Nanobody replacements against a Variovorax DUF1488 protein

The target is a DUF1488 domain-containing protein from Variovorax, or possibly one domain of it. The site comprises a strand, the loop following it and nearby helical residues.

Target sequence: MEYDRDSTRLSYHGWEIRSHLTSASFDGTVAAGAMLYFEEACQCHIISCRQFANAGDAIQAIETRASLWIDDRESHPRTSYVEPSLLS

Starting nanobody: QVQLQESGGGLVQAGGSLRLSCTTSGLTDSFEALSWFRQAPGEEREFVGAIRWDGGNTDYADSVKGRFTISRDNAKNTFYLQMNSLKTEDTAVYYCAALGREEGDPDVLLIYWGQGTQVTVSS

The predicted pose of the binder on its target:
């Protein structure tokens, strides 16, 4: 029987959000995390301790959190280069 | 914005040594540790060791304890993994990772990953 692991892949602005459940507590609540891939490399893994009554809500919440992380990263352009010719 | 870049991977014979570097940018005081992980083909990513941000204390997986050493150069935001007495079982892609919490959201742990550097140990 193929294992159906409450995990998803969601495309978002050129990223792939690979969500998964991280735990199942004794009382049946669950938490989730997401690995954020860009160009097939995992850039960040978000792990949340927030508990939900079901897997669907946990996955939806972590996808929303991942989307916000991606939006923030894409809104901050890299400024690591300084023009060397102006150092005098 | 947090960025990590590994370097120093390569081919080495069993019993040899290799030093990996992780160059970091964008790390803040909210980060708790910098860690090394490794992943062999077809396996899950495995913890190798970590160095704590606030005291430089280190911790290692049993499989590498006594052979691997993590150190930090704060002036250059560079972290090192010194690997001695290498075994063929150490063959993997090695990743550095920065662990911290997002400001204002204590329920969320962020793990930022480098892109990995290949280490191959031949017999």
């Amino acid at each position: 029987m193929e294992y159906d692991r409450d995990s998803t892949r969601l495309s978002y602005h050129g990223w792939e959000i690979r969500s998964h459940l991280t735990s199942a507590s004794f009382d049946g609540t669950v938490a989730a995390g997401a690995m954020l891939y860009f160009e097939e490399a995992c850039q960040c893994h978000i792990i949340s301790c927030r508990q939900f009554a079901n897997a669907g809500d946990a996955i939806q919440a972590i996808e929303t959190r991942a989307s916000l992380w991606i939006d923030d990263r894409e809104s901050h352009p890299r400024t690591s280069y300084v023009e060397p010719s102006l150092l005098s | 914005q947090v960025q990590l870049q590994e370097s120093g991977g390569g081919l080495v014979q069993a019993g040899g040594s290799l030093r990996l570097s992780c160059t970091t940018s964008g790390l803040t005081d909210s980060f708790e540790a910098l860690s090394w992980f490794r992943q062999a083909p077809g396996e899950e990513r495995e913890f190798v060791g970590a160095i704590r941000w606030d005291g430089g204390n280190t911790d290692y997986a049993d499989s590498v304890k006594g052979r691997f050493t993590i150190s930090r150069d704060n002036a250059k935001n560079t972290f090192y993994l010194q690997m001695n007495s290498l075994k063929t079982e150490d063959t993997a892609v090695y990743y550095c990772a920065a662990l911290g919490r997002e400001e204002g959201d204590p329920d969320v742990l962020l793990i930022y990953w480098g892109q990995g550097t290949q280490v191959t140990v031949s017999s």

Numbering is sequential along each chain, without an antibody scheme. All interfaces are computer models, and their effects on binding are predicted rather than measured.

At the start, the binder's CDR3 loop and framework W113 pair their backbone with the target's between Q43 and C49. Binder E102, Y112 and Q1 reach the target's helical R65, W69 and R73, respectively. Each trial modifies the parent, the best design so far.

Trial 1. Q: What do D107T, V108D and I111N in CDR3 do together? A: Predicted binding is much weaker, so the parent stays. Its D107 and I111 form backbone hydrogen bonds with target C49 and H45, while V108 grazes the strand. The variant cannot be placed reliably, and no single replacement can be blamed.

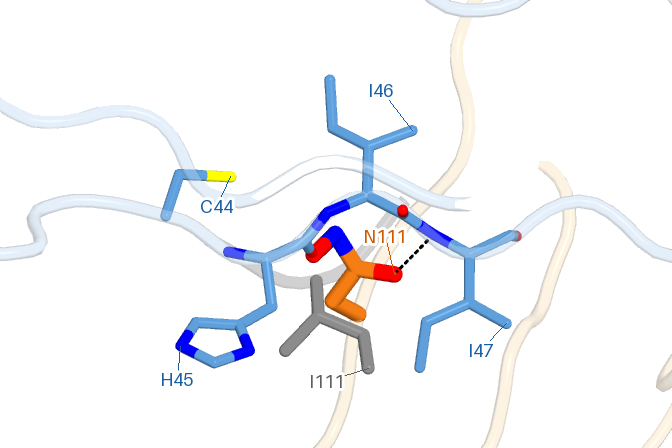
I111N near target C44, H45, I46 and I47, with the old side chain gray, the new one orange and target residues blue. Only one of the repeated predictions is pictured each time, with dashes for its possible hydrogen bonds; the text follows the consensus of the predictions, so the two can differ.

Trial 2. Q: How does I111P fare alone? A: It comes out far behind in the prediction and is dropped. Binder I111 pairs with the backbone of target H45, whereas the variant has no dependable placement. Proline lacks an amide hydrogen and restricts the backbone, which probably disrupts strand pairing.

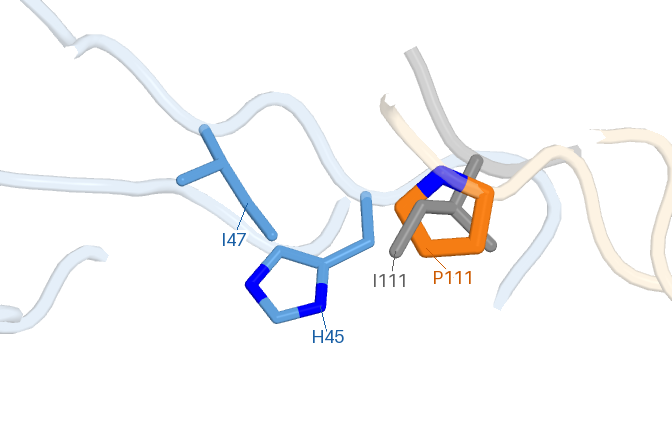
I111P laid onto the parent's pose, beside target H45 and I47.

Trial 3. Q: What follows from Y112F in CDR3? A: It is predicted to weaken binding greatly and is discarded. Binder Y112 rests against target C44 and W69 and hydrogen-bonds to W69. Phenylalanine removes only the hydroxyl, suggesting that this group matters, though the variant's contacts are uncertain.

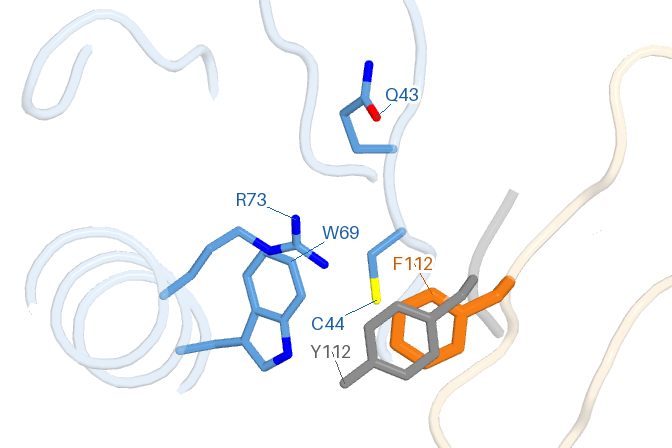
Y112F among target Q43, C44, W69 and R73.

Trial 4. Q: What about V108A with L109Y in CDR3? A: The pair is inferior by the score and is not kept. Binder V108 only brushes the strand, but L109 lies against target I47 and bonds to its backbone. With no trustworthy model of the variant, contacts cannot explain the loss.

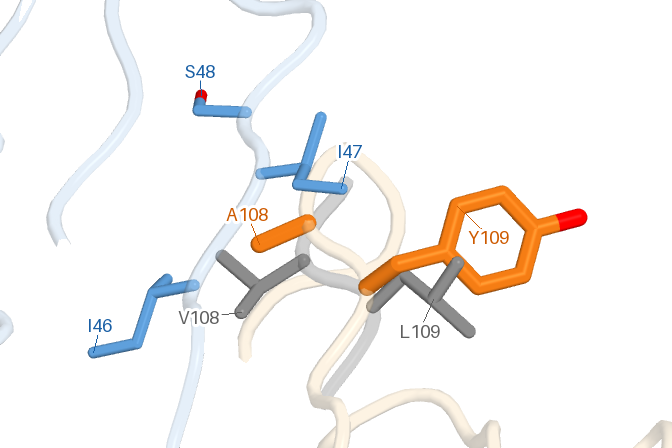
L109Y and V108A beside target I46, I47 and S48.

Trial 5. Q: How do D107N and Y112R affect the design? A: It is predicted to bind far more weakly, and the parent stands. No clear placement shows whether position 107 keeps its backbone bond to target C49. Flexible, charged arginine may suit target C44 and W69 less well than tyrosine, but its effect is not isolated.

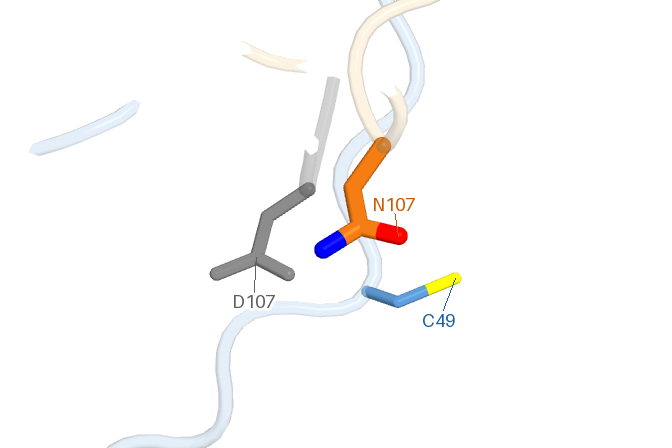
D107N beside target C49.

Trial 6. Q: What happens with Y112N alone? A: Predicted binding is weaker, so tyrosine stays. Asparagine can hydrogen-bond, but probably lacks the reach and ring surface that tyrosine offers target C44 and W69. Its own contacts are unresolved.

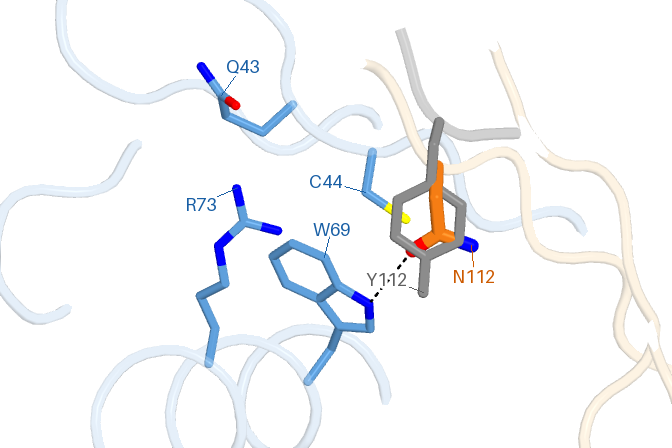
Y112N near target Q43, C44, W69 and R73.

Trial 7. Q: What does I111F do? A: It comes out behind in the prediction and is set aside. Phenylalanine could in principle retain isoleucine's backbone bond to target H45, yet the variant's placement is doubtful. The bulky ring may fit poorly along the strand.

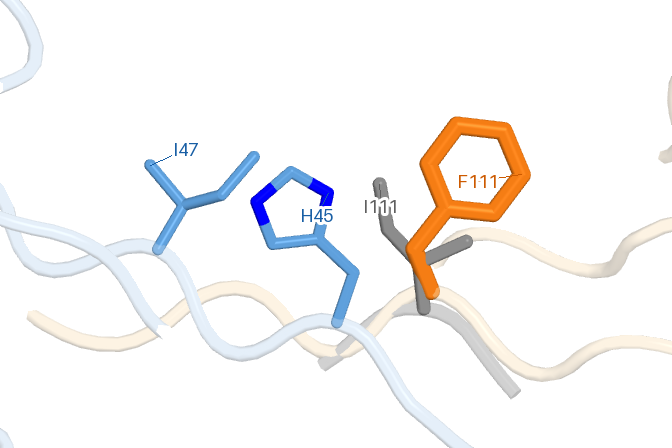
I111F beside target H45 and I47.

Trial 8. Q: How does D107S compare? A: Predicted binding is about the same, and the parent is retained. Serine makes the same backbone hydrogen bond to target C49 as aspartate, so a negative charge appears unnecessary here.

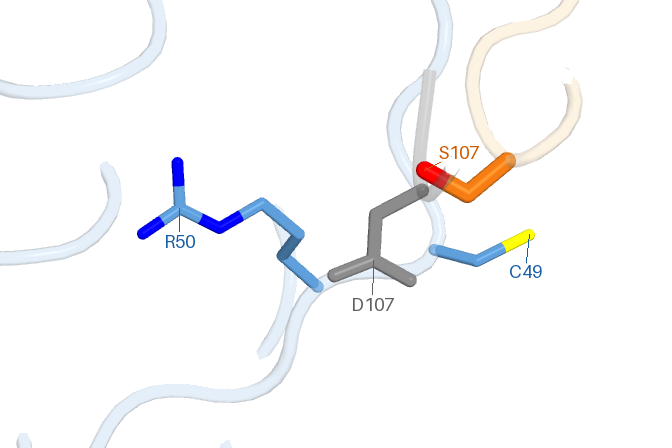
D107S near target C49 and R50.

Trial 9. Q: What comes of E102S, L109P and L110F in CDR3? A: The variant is far inferior by the score and is dropped. In the parent, E102 forms a salt bridge with target R65, L109 pairs with target I47, and L110 nestles against target C44 and I46. The new geometry is uncertain; lost charge, proline's missing amide hydrogen and added bulk could each contribute.

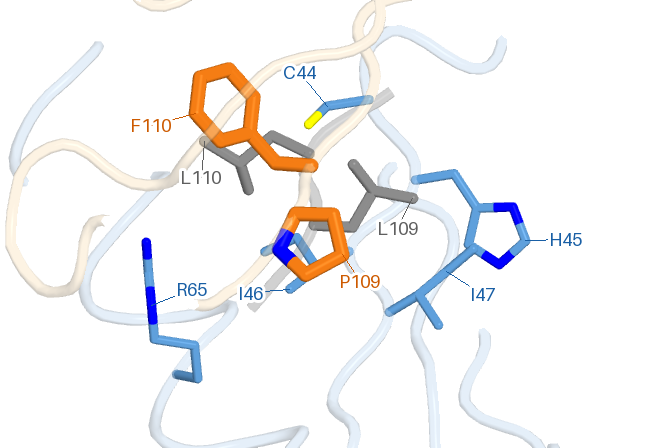
L110F and L109P laid onto the parent's pose, with target C44, H45, I46, I47 and R65.

Trial 10. Q: What do D107N, V108N and I111L do together? A: They are predicted to strengthen binding, making this the new parent. Binder N107 and L111 keep their backbone bonds while adding packing, N107 against target C49 and R50, and L111 against target H45. Where valine made little contact, N108 meets target I46 and hydrogen-bonds to S48. These gains plausibly outweigh binder L109's lost packing against target I47, though credit cannot be divided.

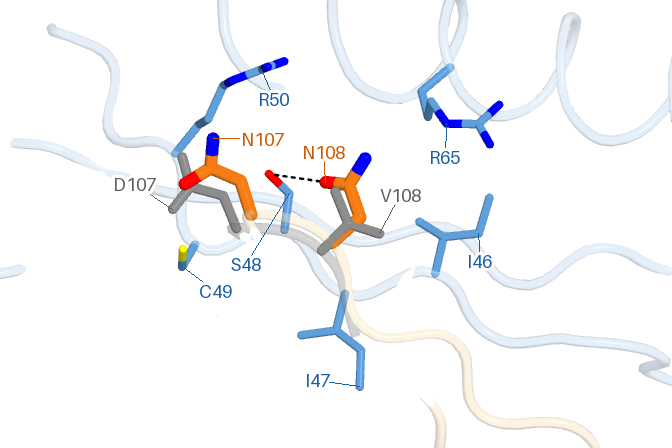
D107N and V108N with target I46 through R50 and R65.

Trial 11. Q: How do L110I, L111Y and Y112W fare? A: Predicted binding is much weaker, and none is kept. The parent's three residues cover target C44, H45, I46 and W69. A reshaped side chain and two larger ones may upset that fit, but the variant has no reliable arrangement to inspect.

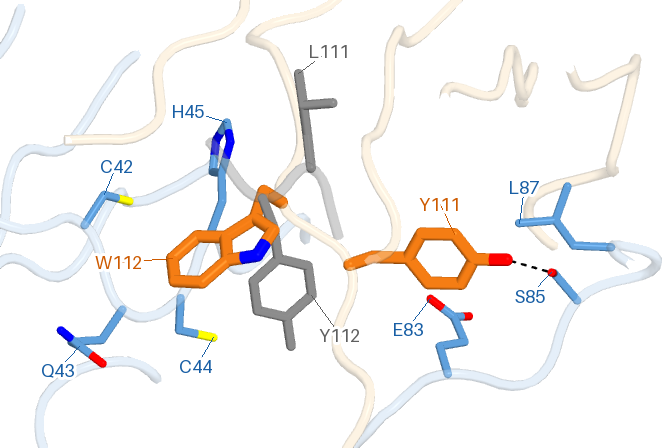
Y112W and L111Y with target C42 through H45, E83, S85 and L87.

Trial 12. Q: What about L111I with Y112F? A: This pair falls far behind in the prediction and is discarded. Its contacts are uncertain. Isoleucine restores a residue that lacked leucine's packing against target H45, while phenylalanine removes the hydroxyl that likely bonds to target W69. Trial 3 suggests the latter could suffice.

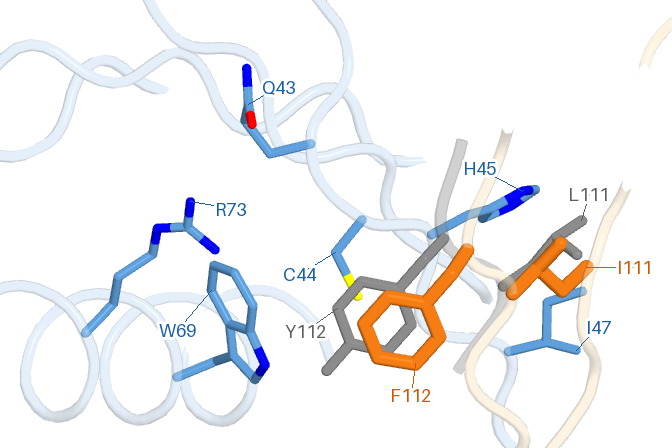
L111I and Y112F near target Q43, C44, H45, I47, W69 and R73.

Trial 13. Q: What does L110I do alone? A: It is predicted to weaken binding sharply, so leucine stays. Leucine sits against target C44 and I46, whereas the variant cannot be positioned with confidence. Isoleucine is equally large but branches nearer the backbone, suggesting that shape matters here.

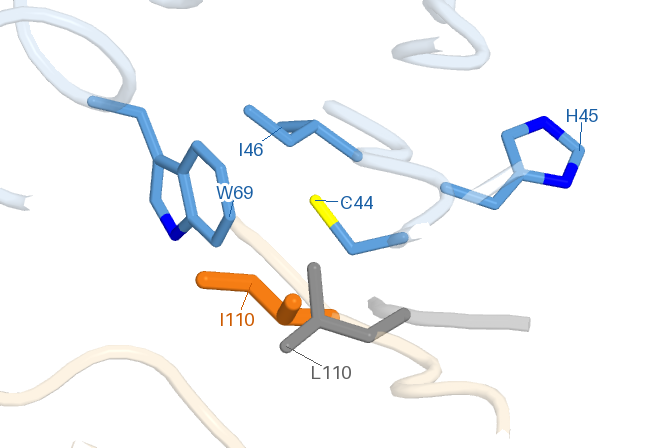
L110I among target C44, H45, I46 and W69.

Trial 14. Q: What follows from D105S and L109V in CDR3? A: The variant is predicted to bind more weakly and is not adopted. The parent's D105 forms a salt bridge with target R50, and its L109 bonds to the backbone of target I47. Serine cannot keep that charge pair, though valine may also contribute; the new contacts are unresolved.

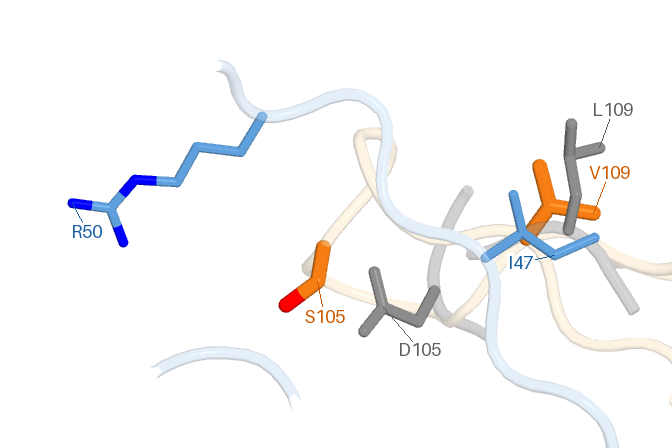
L109V and D105S with target I47 and R50.

Trial 15. Q: How do E32Q in CDR1 and L109F compare? A: They are superior by the score, and both enter the parent. Binder F109 keeps the backbone bond to target I47 and gains packing against target C49, which binder N107 gives up. Position 32 has no lasting target contact before or after. The ring is thus a plausible cause, but is not tested alone.

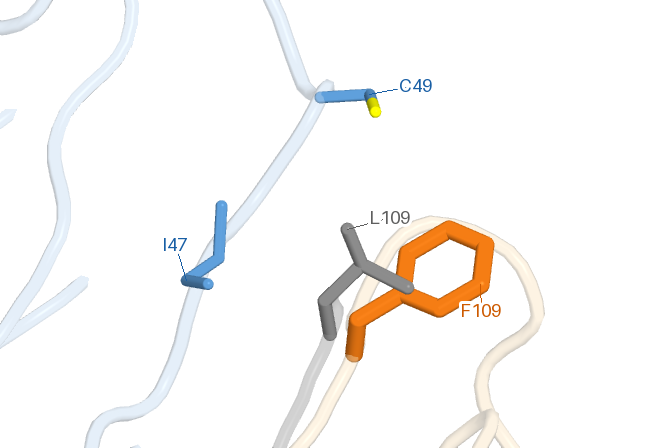
L109F near target I47 and C49, with the old binder laid onto the new pose.

Trial 16. Q: What happens with D105R and N107T? A: Predicted binding is far weaker, leaving the parent unchanged. Its D105 pairs with target R50, while its N107 touches R50 and bonds to the backbone of target C49. Arginine may turn attraction into repulsion, but the placement is unreliable and threonine's share is unknown.

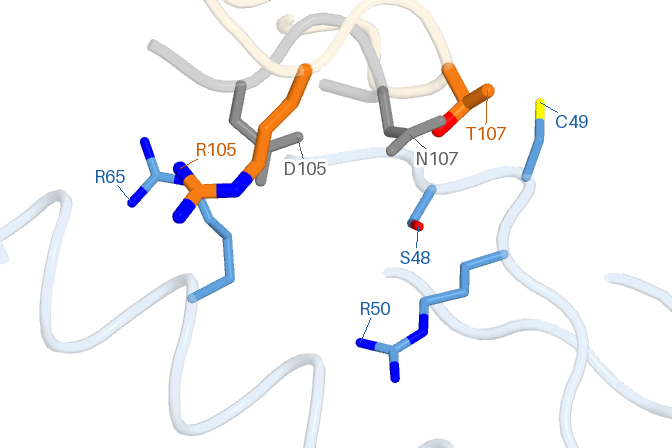
N107T and D105R near target S48, C49, R50 and R65.

Trial 17. Q: What do L27Q and D29L in CDR1 do? A: They come out roughly level in the prediction and are not carried forward. Neither position holds a consistent target contact before or after. Binder Q1 gains packing against target W69 and a hydrogen bond to target D72, without evident benefit.

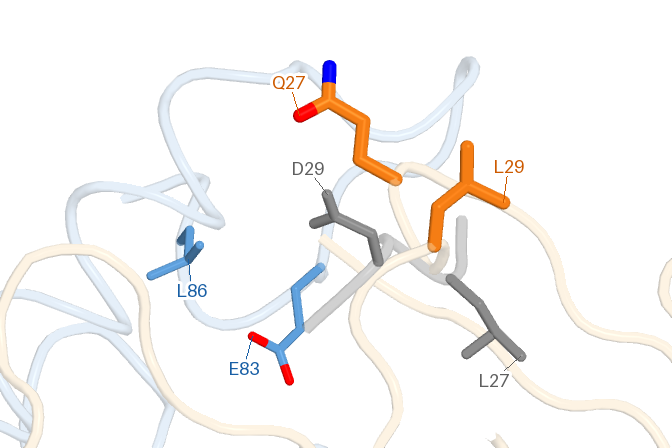
D29L and L27Q with target E83 and L86.

Trial 18. Q: How does E102D fare? A: It is predicted to bind more tightly and becomes the parent. Both acids form a salt bridge with target R65, so the contacts do not explain the gain. The shorter aspartate may sacrifice less flexibility on pairing.

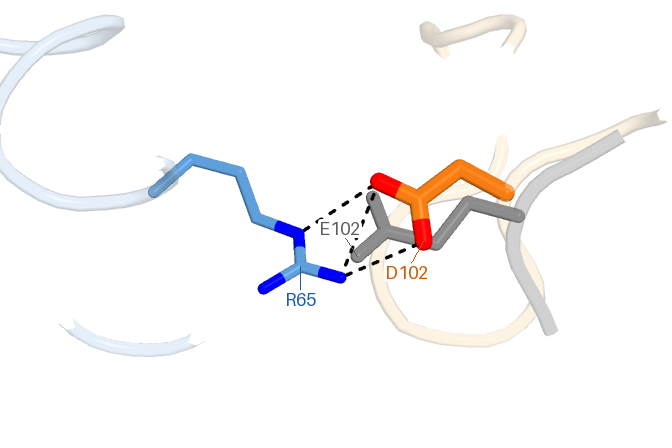
E102D beside target R65.

The best design is that of trial 18, carrying E32Q, E102D, D107N, V108N, L109F and I111L. Its predicted binding is far stronger than the starting nanobody's, and its interface is modelled with moderate confidence.

Final nanobody: QVQLQESGGGLVQAGGSLRLSCTTSGLTDSFQALSWFRQAPGEEREFVGAIRWDGGNTDYADSVKGRFTISRDNAKNTFYLQMNSLKTEDTAVYYCAALGRDEGDPNNFLLYWGQGTQVTVSS

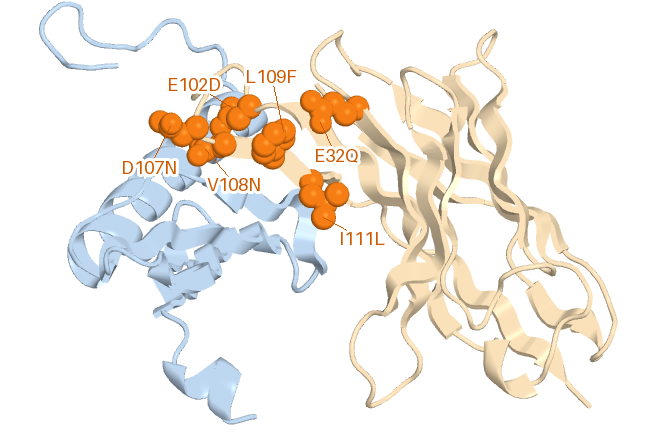
The whole final complex, with the target pale blue, the binder pale orange and side chains that differ from the start as orange spheres.

The predictions favor a binder whose backbone pairs with target C49, I47, H45 and Q43 through positions 107, 109, 111 and 113. The clearest side-chain preferences are leucine at 110, against target C44, I46 and W69, and tyrosine at 112, offering W69 both a ring and a hydrogen bond. Aspartate at 102 is preferred to glutamate opposite target R65.

Polar N107 and N108 with aliphatic L111 are favored as a group, as is aromatic F109 with Q32. An acid at 105 may help, although its salt bridge to target R50 is not among the final model's contacts. Framework Q1 and W113 touch the target but are never varied.

The predictions argue against proline in the paired stretch, isoleucine at 110, phenylalanine at 111, replacing Y112 and, less certainly, a positive charge facing target R50.